Mutating a nanobody against TV0719

The target is the uncharacterized protein TV0719 from Thermoplasma volcanium.

Target sequence: MVSFSYKGNLIEIIEGDITDVNCEAIVNAANPSLMGGGGVDGAIHLKGGKTIDLECAELRRTKWPKGLPPGEADITSGGKLKAKYVIHTVGPIYRGQEEDAETLYSSYYRSLEIAKIHGIKCIAFPAISTGIYGYPFEEASVIALKAVTDFLSNKEGYIIKFVLYGQARYQTFVSLASDFLMAYNP

Starting nanobody, numbered sequentially along the chain: QVQLVESGGGLVQAGGSLRLSCAASGSISSISVIGWYRQAPGKQRELVAAINPSGNTAYGDFVKGRFTISRGNAKNTVYLQMNSLSVEDTAVYYCAAFQILKFLSFKYYWGQGTQVTVSS

Here is the predicted structure of the unmutated complex.
């Protein structure tokens, strides 16, 4: 684990499984249906159990009848997870276009806004859109860092965790975070 | 376009010291961070040290105070002073420059690398 201080906030980088992380909320890399999938999404629905499934179905019935749009986020309880809450967000399917970056940025930023509205100060993120959605990992990582630092720029007391699967992604993210924070934080 | 040329690598005995240099040329005014990375055979490339235009520095955890990054007077040269070297420090050391291009994009420029070999 590597930690960076940023304007009275803590940014932590962890190699591991997001479902095991000690944080008030974890972010799910969801699809628009909110009804589960593979990867992080599958693990969260499996380990969180029926409560998450029912709450996602309720969101689909009431708030998001056409699905959760890419770049948006919403919240459920954590069910049987260690985290009290799950924030579900849909990242872009990567096409190599400028709006992909804007949509990915929005997935991170909207997730943080949802956390703020609920008084949540510890939020853990997976590497959104970098699996089957195809976002190149280094580009996605810089977008994540930008969204988080923008959100934190006038706030304090937050703990933001980035949870990376595998040593290669972990080390790449650590290097990018160091370079980004030094370049961006005068 | 930025070009980076490393020098100062070589063979050194454990406990010894080396000083690496990185000369930057080209469009260097746009560079946000310059630093050193290393890669040993079969391992992932990892951050050694970095420095920004304000003089702030960052170091990889394994450095533990043994290495110091600094800028030269001309500001286009970056040095890595490496002390108390051990066999585990044997690697190719790369100079790298990190540039933020616009709101959500970036670029790395890499040198060719210089070999550091620490013998027991």
């Amino acid at each position: 684990m590597v930690s960076f201080s940023y304007k009275g906030n803590l940014i932590e980088i962890i190699e591991g499984d997001i479902t095991d992380v000690n944080c008030e909320a974890i972010v799910n890399a969801a699809n628009p249906s909110l009804m589960g999938g593979g990867g992080v999404d599958g693990a969260i629905h499996l380990k969180g159990g029926k409560t998450i499934d029912l709450e996602c179905a309720e969101l689909r019935r009431t708030k998001w009848p056409k699905g959760l749009p890419p770049g948006e986020a919403d919240i459920t309880s954590g069910g049987k997870l260690k985290a009290k809450y799950v924030i579900h967000t849909v990242g872009p399917i990567y096409r190599g276009q400028e709006e992909d970056a804007e949509t990915l940025y929005s997935s991170y930023y909207r997730s943080l806004e949802i956390a703020k509205i609920h008084g949540i100060k510890c939020i853990a993120f997976p590497a959104i859109s970098t699996g089957i959605y195809g976002y190149p990992f280094e580009e996605a990582s810089v977008i994540a860092l930008k969204a988080v630092t923008d959100f934190l720029s006038n706030k304090e007391g937050y703990i933001i965790k980035f949870v990376l699967y595998g040593q290669a992604r972990y080390q790449t993210f650590v290097s990018l975070a160091s370079d980004f924070l030094m370049a961006y934080n005068p | 376009q930025v070009q980076l040329v490393e020098s100062g690598g070589g063979l050194v005995q454990a406990g010894g010291s080396l000083r690496l240099s990185c000369a930057a040329s080209g469009s260097i005014s746009s560079i946000s961070v310059i630093g050193w990375y290393r890669q040993a055979p079969g391992k992932q490339r990892e951050l050694v040290a970095a420095i920004n235009p304000s003089g702030n520095t960052a170091y990889g955890d394994f450095v533990k105070g043994r290495f110091t990054i600094s800028r030269g007077n001309a500001k286009n040269t970056v040095y890595l002073q490496m002390n108390s070297l051990s066999v585990e420090d044997t690697a190719v050391y790369y100079c790298a420059a990190f540039q933020i291009l616009k709101f959500l994009s970036f670029k790395y420029y890499w040198g060719q690398g210089t070999q550091v070999t620490v013998s027991s």

Every structure and every change in binding described here comes from computation, with nothing measured.

Round 1. What is the predicted effect of I100L, K102N and F103W on binding? Strongly positive. In the binder's CDR3 loop, Phe103 has no steady partner, whereas Trp103 rests against target Tyr105 and Lys146. Leu100 keeps isoleucine's contact with target Ala183 and adds Phe180, while neither side chain at 102 engages the target. Binder Gln44 also reaches target Gln167, and binder Ser54 hydrogen-bonds to the backbone of target Pro186. Burying more nonpolar surface plausibly helps, though this round cannot divide the credit. All three mutations carry forward.

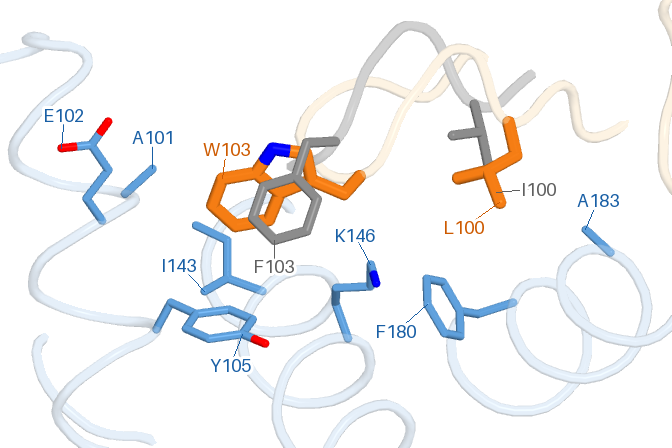
F103W and I100L near target Tyr105, Lys146, Phe180 and Ala183, with old side chains gray, new ones orange and target residues blue. Only one of the repeated predictions is pictured each time, with dashes for its possible hydrogen bonds; some don't hold up in repeat predictions, and the text doesn't count them.

Round 2. Which direction does predicted binding move with L101R and F106Y? Sharply downward, so neither is kept. Binder position 101 makes no lasting contact as leucine or arginine. Binder Phe106 lies against target Glu138, Glu139, Val142 and Leu176; tyrosine adds a hydrogen bond to Glu138 but gives up Glu139 and Leu176. Binder Val33, Tyr37 and Gln44 each lose a contact too. The new bond may not repay the lost packing, but the arginine could also be responsible.

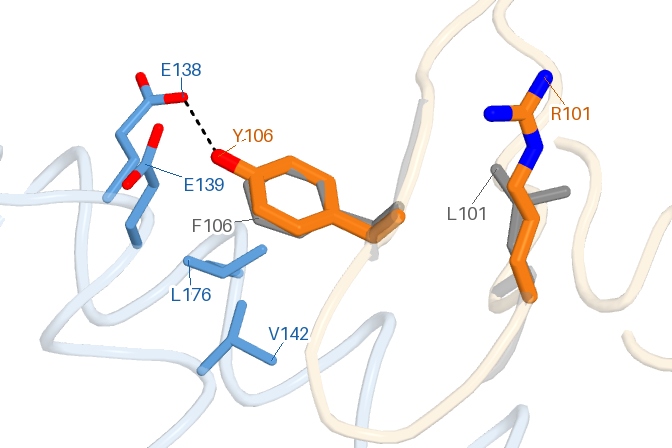
F106Y and L101R, shown with target Glu138, Glu139, Val142 and Leu176.

Round 3. Is the combination of S32N, P53R and W103F an upgrade over the best design so far? No, it is a large predicted downgrade and is dropped. Beforehand, binder Ser32 in CDR1 touches target Ala183, binder Trp103 meets target Tyr105 and Lys146, and Pro53 in CDR2 has no regular partner. The mutant cannot be placed reliably on the target, so its contacts offer no explanation. Removing a proline may loosen CDR2, but that is conjecture.

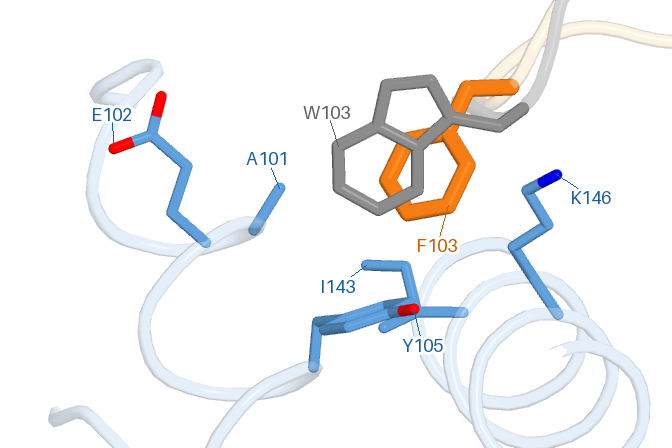
W103F with target Ala101, Glu102, Tyr105, Ile143 and Lys146.

Round 4. Is I51Y enhancing, neutral or detrimental for modelled affinity? Neutral. This CDR2 residue only grazes target Met182, whether isoleucine or tyrosine, so the larger ring apparently finds nothing new to cover. Binder Ser54 loses its hydrogen bond to the target backbone at no evident cost. The binder keeps Ile51.

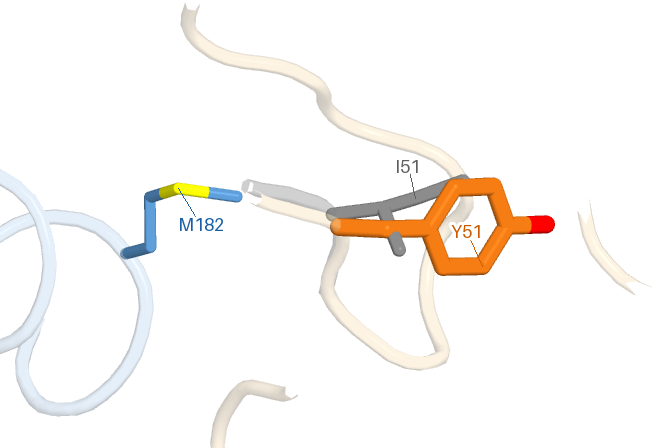
I51Y beside target Met182.

Round 5. Following I51K and T57I, how does the binder compare with the best design so far? The prediction is that it probably binds worse, and both are set aside. The two CDR2 positions merely brush target Met182, before and after. In the framework, binder Leu47 gains packing and a backbone hydrogen bond with target Ser175, while binder Gln44 loses target Gln167 and Gln171. These mixed changes give no clear cause.

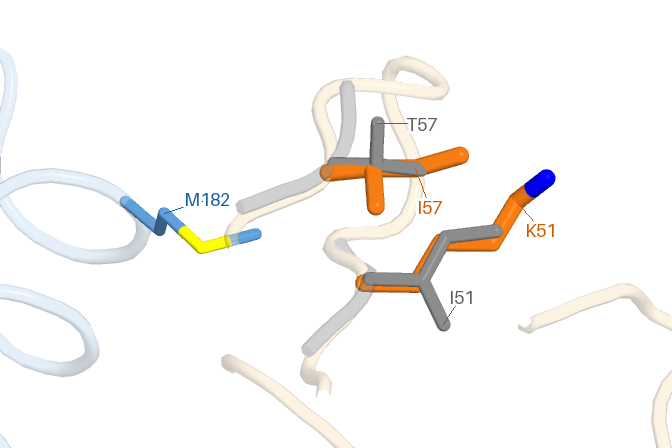
I51K and T57I beside target Met182.

Round 6. How does W103F rate on its own: helps, hurts or neutral? It hurts predicted binding. The binder's tryptophan lies against target Tyr105 and Lys146, but phenylalanine leaves both and touches target Glu102 instead. In this arrangement the larger indole seems better able to span an aromatic ring and the hydrocarbon stem of a lysine. This single reversal suggests that Trp103 supplies part of the gain in round 1, and it stays.

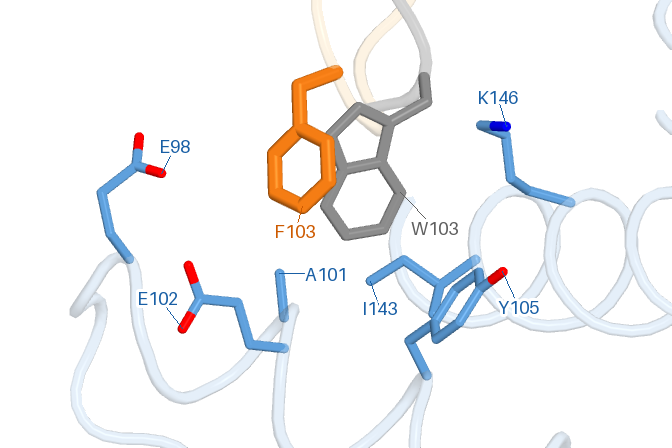
W103F among target Glu98, Ala101, Glu102, Tyr105, Ile143 and Lys146.

Round 7. What is the computed effect of S32Y, N56H and T57L on binding? Negative. Binder Ser32 sits against target Ala183, a contact the much larger tyrosine fails to hold. In CDR2, His56 touches target Met182 as asparagine does, and position 57 still only skims it. Binder Val33, Tyr37 and Gln44 also shed contacts. A poor fit for bulk at 32 is one possible reading, although no mutation is isolated. None is retained.

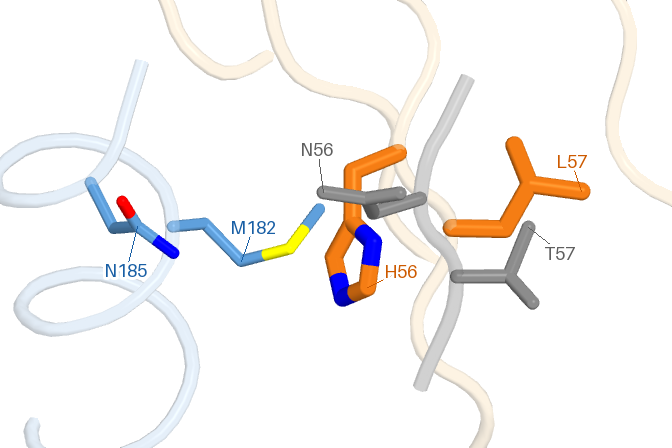
N56H and T57L with target Met182 and Asn185.

Round 8. Which way is binding expected to move with V33Y, N52L and F98M? Steeply downward, and all three are discarded. The original residues converge on one target helix: binder Val33 covers its Asp179, Met182 and Ala183, and binder Phe98 its Asp179, Phe180 and Ala183. Binder Asn52 hydrogen-bonds to the backbone of target Met182, which a leucine side chain cannot do. The mutant has no dependable placement, so disruption of this central patch is an inference, with no single culprit.

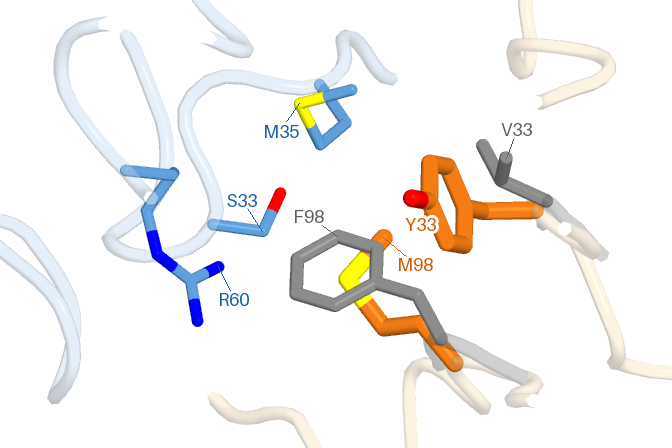
F98M and V33Y, with the earlier binder overlaid on the new pose and target Ser33, Met35 and Arg60 drawn.

Round 9. Are S105D and Y108K together an upgrade over the best design so far? Yes, they are a predicted upgrade, and both carry forward. Binder Tyr108 leans on target Leu176 and Asp179 and hydrogen-bonds to the latter. Lysine instead forms a salt bridge with Asp179 and a hydrogen bond with target Ser175, while binder Tyr37 switches its hydrogen bond from Asp179 to Ser175. Pairing opposite charges is the likeliest benefit. Binder position 105 has no steady contact either way, though an indirect contribution remains possible.

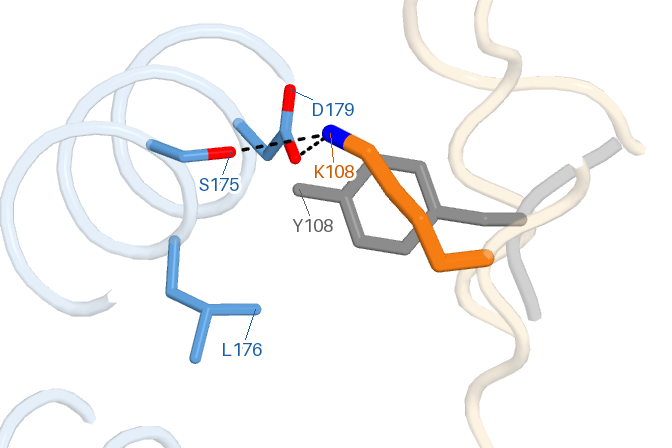
Y108K with target Ser175, Leu176 and Asp179.

Round 10. Does F106W count as enhancing, neutral or detrimental for predicted affinity? Detrimental, so it is not adopted. In the best design so far, binder Phe106 now only grazes target Val142. Tryptophan settles against target Val142, Leu176 and Phe180, and binder Trp103 gains a backbone hydrogen bond with target Tyr184. The contacts do not explain the decline, a reminder that touching more of the target need not improve a design.

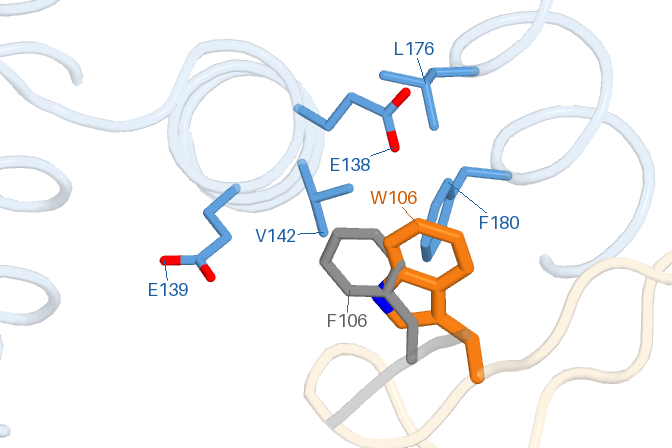
F106W with target Glu138, Glu139, Val142, Leu176 and Phe180.

Round 11. After W103F, F106Y and K108Y, how does the binder compare with the best design so far? It is predicted to bind worse, and the set is dropped. Binder Phe103 keeps target Lys146 but trades Val142 for Ile143. Binder Tyr106 lies against target Val142, Leu176 and Phe180, where phenylalanine makes only a glancing contact. Binder Tyr108 can hydrogen-bond to target Asp179 but forfeits the salt bridge. Two of these mutations undo parts of earlier gains, so the effect of Tyr106 cannot be read separately.

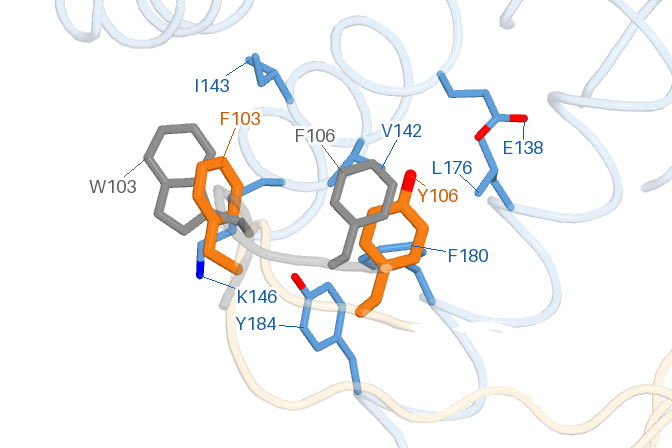
W103F and F106Y with target Val142, Ile143, Lys146, Leu176 and Phe180.

Round 12. Does F106M help, hurt or leave binding unchanged? It hurts, according to the prediction. Methionine makes fuller contact with target Val142 than phenylalanine does, but binder Leu100 loses target Phe180 and binder Ala50 loses target Met182. A flexible chain may support the surrounding interface less well than a ring of phenylalanine's size. The mutation is not kept.

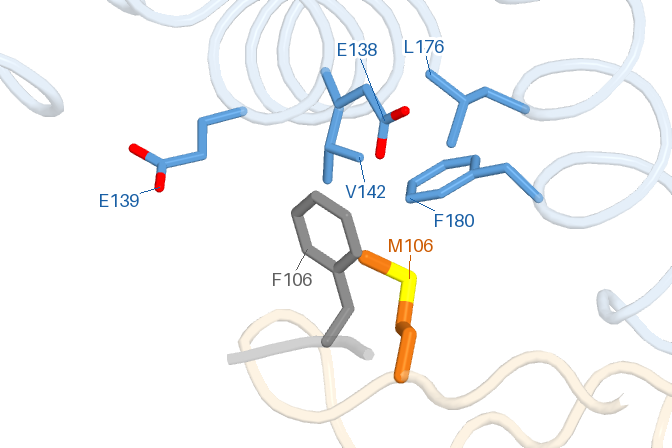
F106M with target Glu138, Glu139, Val142, Leu176 and Phe180.

Round 13. What is the modelled effect of A58I on binding? Neutral. Ala58 in the binder's CDR2 touches target Met182, and isoleucine extends that nonpolar contact to target Phe4. Meanwhile binder Ala50 and Leu100 part from target Met182 and Phe180, respectively. The gains and losses may simply cancel, and alanine stays.

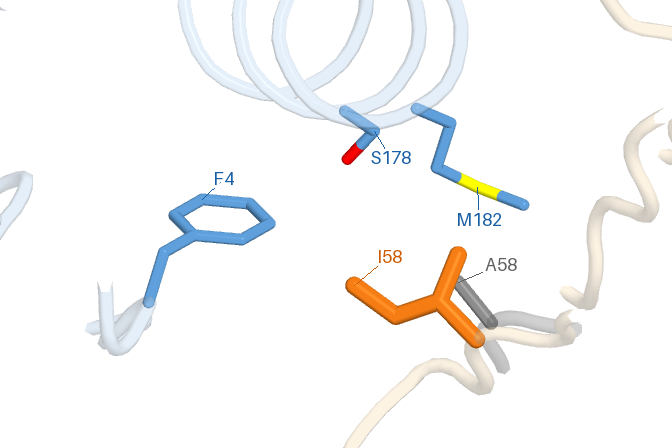
A58I with target Phe4, Ser178 and Met182.

Round 14. In which direction does computed binding move with F106Y alone? Strongly upward, and the mutation carries forward. Where binder Phe106 just brushes target Val142, tyrosine rests against target Phe180, pairing two aromatic side chains. No hydrogen bond from its hydroxyl to the target accounts for the gain. CDR3 may instead sit differently, since binder Trp103 in this design reaches target Leu145, Phe180 and Tyr184 as well as Val142 and Lys146. The same mutation belongs to losing sets in rounds 2 and 11, so its companions there, or the surrounding sequence, appear to matter.

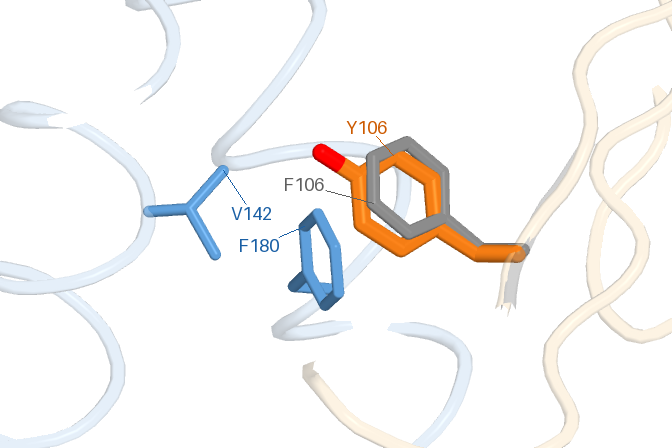
F106Y with target Val142 and Phe180, the earlier binder overlaid on the new pose.

Round 15. Is W103F an upgrade over the best design so far, now that the binder has Tyr106? No, it is a sideways move in predicted binding. Binder Trp103 contacts target Val142, Leu145, Lys146, Phe180 and Tyr184, and hydrogen-bonds to that tyrosine. Phenylalanine keeps Val142 and Lys146 and adds target Ile143, but loses the rest. The contacts do not show why this costs so little; unlike in round 6, a smaller ring seems sufficient here. Tryptophan is retained.

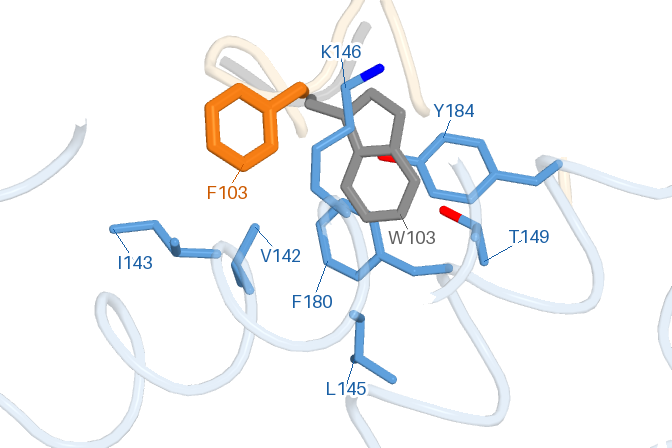
W103F with target Val142, Ile143, Leu145, Lys146, Phe180 and Tyr184.

Round 16. How should the effect of L104Y on expected affinity be classed: enhancing, neutral or detrimental? Neutral. Binder Leu104 touches the target in the starting design but has no steady partner by now, and tyrosine only skims target Val142 and Phe180. Binder Tyr106 gains a hydrogen bond to target Glu138, while binder Trp103 exchanges target Val142 for Ile143. Position 104 seems peripheral in this arrangement, and leucine remains.

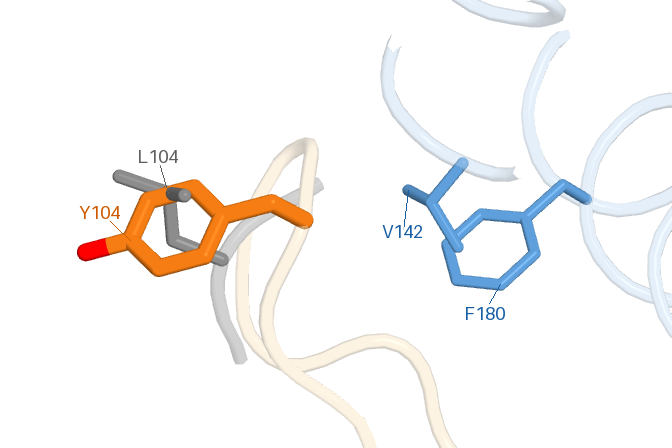
L104Y with target Val142 and Phe180.

Round 17. Following V33N and N102F, how does the binder stand against the best design so far? It is expected to bind worse, so neither is adopted. Binder Asn33 keeps valine's contacts with target Met182 and Ala183, but replaces packing against Asp179 with a hydrogen bond to its backbone. Binder Asn102 grazes target Tyr184, whereas Phe102 finds no lasting contact, and binder Leu100 loses target Phe180. Burying a polar amide at 33 may cost more than its bond returns, though the unpartnered phenylalanine could share the blame.

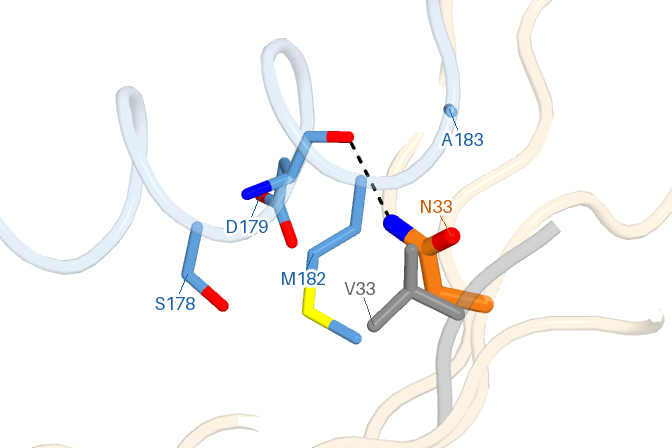
V33N with target Ser178, Asp179, Met182 and Ala183.

Round 18. How does S54G rate for predicted binding: helps, hurts or neutral? Neutral. Ser54 in the binder's CDR2 rests on Pro186, the last residue of the target chain, and glycine scarcely reaches it. Binder Trp103 picks up target Thr149. The serine's contact at the edge of the site appears to matter little, and the design stays as it is.

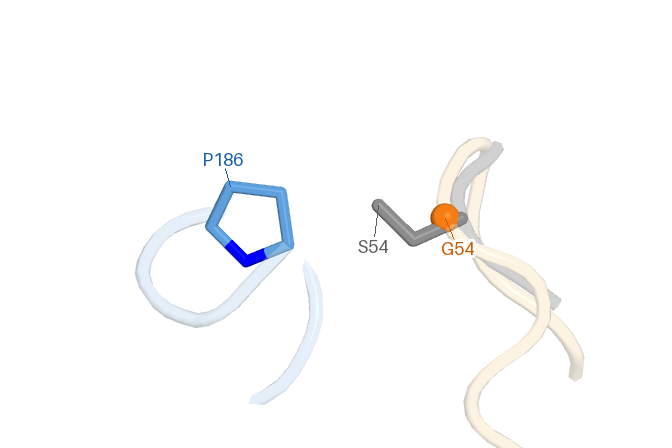
S54G beside target Pro186.

Which design is best overall? The one from round 14, which carries I100L, K102N, F103W, S105D, F106Y and Y108K, all in CDR3. It is predicted to bind far better than the starting nanobody, with a confidently modelled interface.

Final sequence: QVQLVESGGGLVQAGGSLRLSCAASGSISSISVIGWYRQAPGKQRELVAAINPSGNTAYGDFVKGRFTISRGNAKNTVYLQMNSLSVEDTAVYYCAAFQLLNWLDYKKYWGQGTQVTVSS

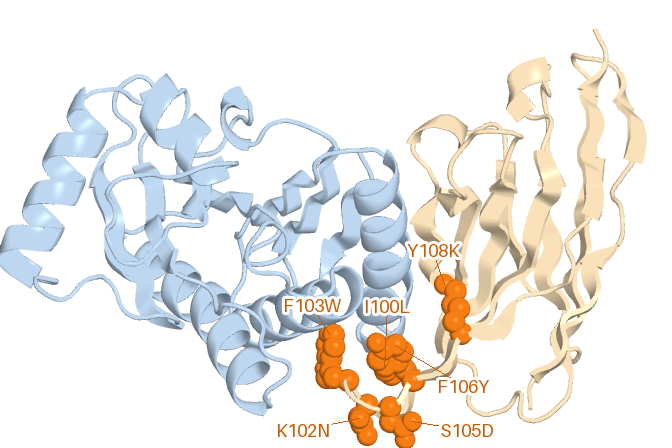
The whole final complex, with the target pale blue, the binder pale orange and side chains that differ from the start as orange spheres.

What does this target want from a binder? The predictions favor nonpolar cover for the helical stretch around target Phe180, Met182, Ala183 and Tyr184. Binder Val33, Phe98 and Leu100 supply it, with Ala50 and Ala58 against target Met182 and binder Asn52 and Asn56 hydrogen-bonding to the nearby target backbone. They also favor an aromatic residue at binder position 103, facing target Val142 and Lys146, where tryptophan matches or beats phenylalanine. At binder 106, tyrosine against target Phe180 is preferred in the company of binder Trp103 and Lys108. That lysine offers a positive charge to target Asp179 and joins binder Tyr37 in hydrogen-bonding to target Ser175.

The predictions disfavor tryptophan or methionine at binder 106, and replacing binder Val33, Asn52 and Phe98 together. Larger residues at binder 32 and a polar amide at 33 are also suspect, though they appear only in combinations. The single mutations at binder 51, 54, 58 and 104 change little. Added contacts alone are a poor guide here, and a mutation that fares badly in a group can still deserve a try by itself.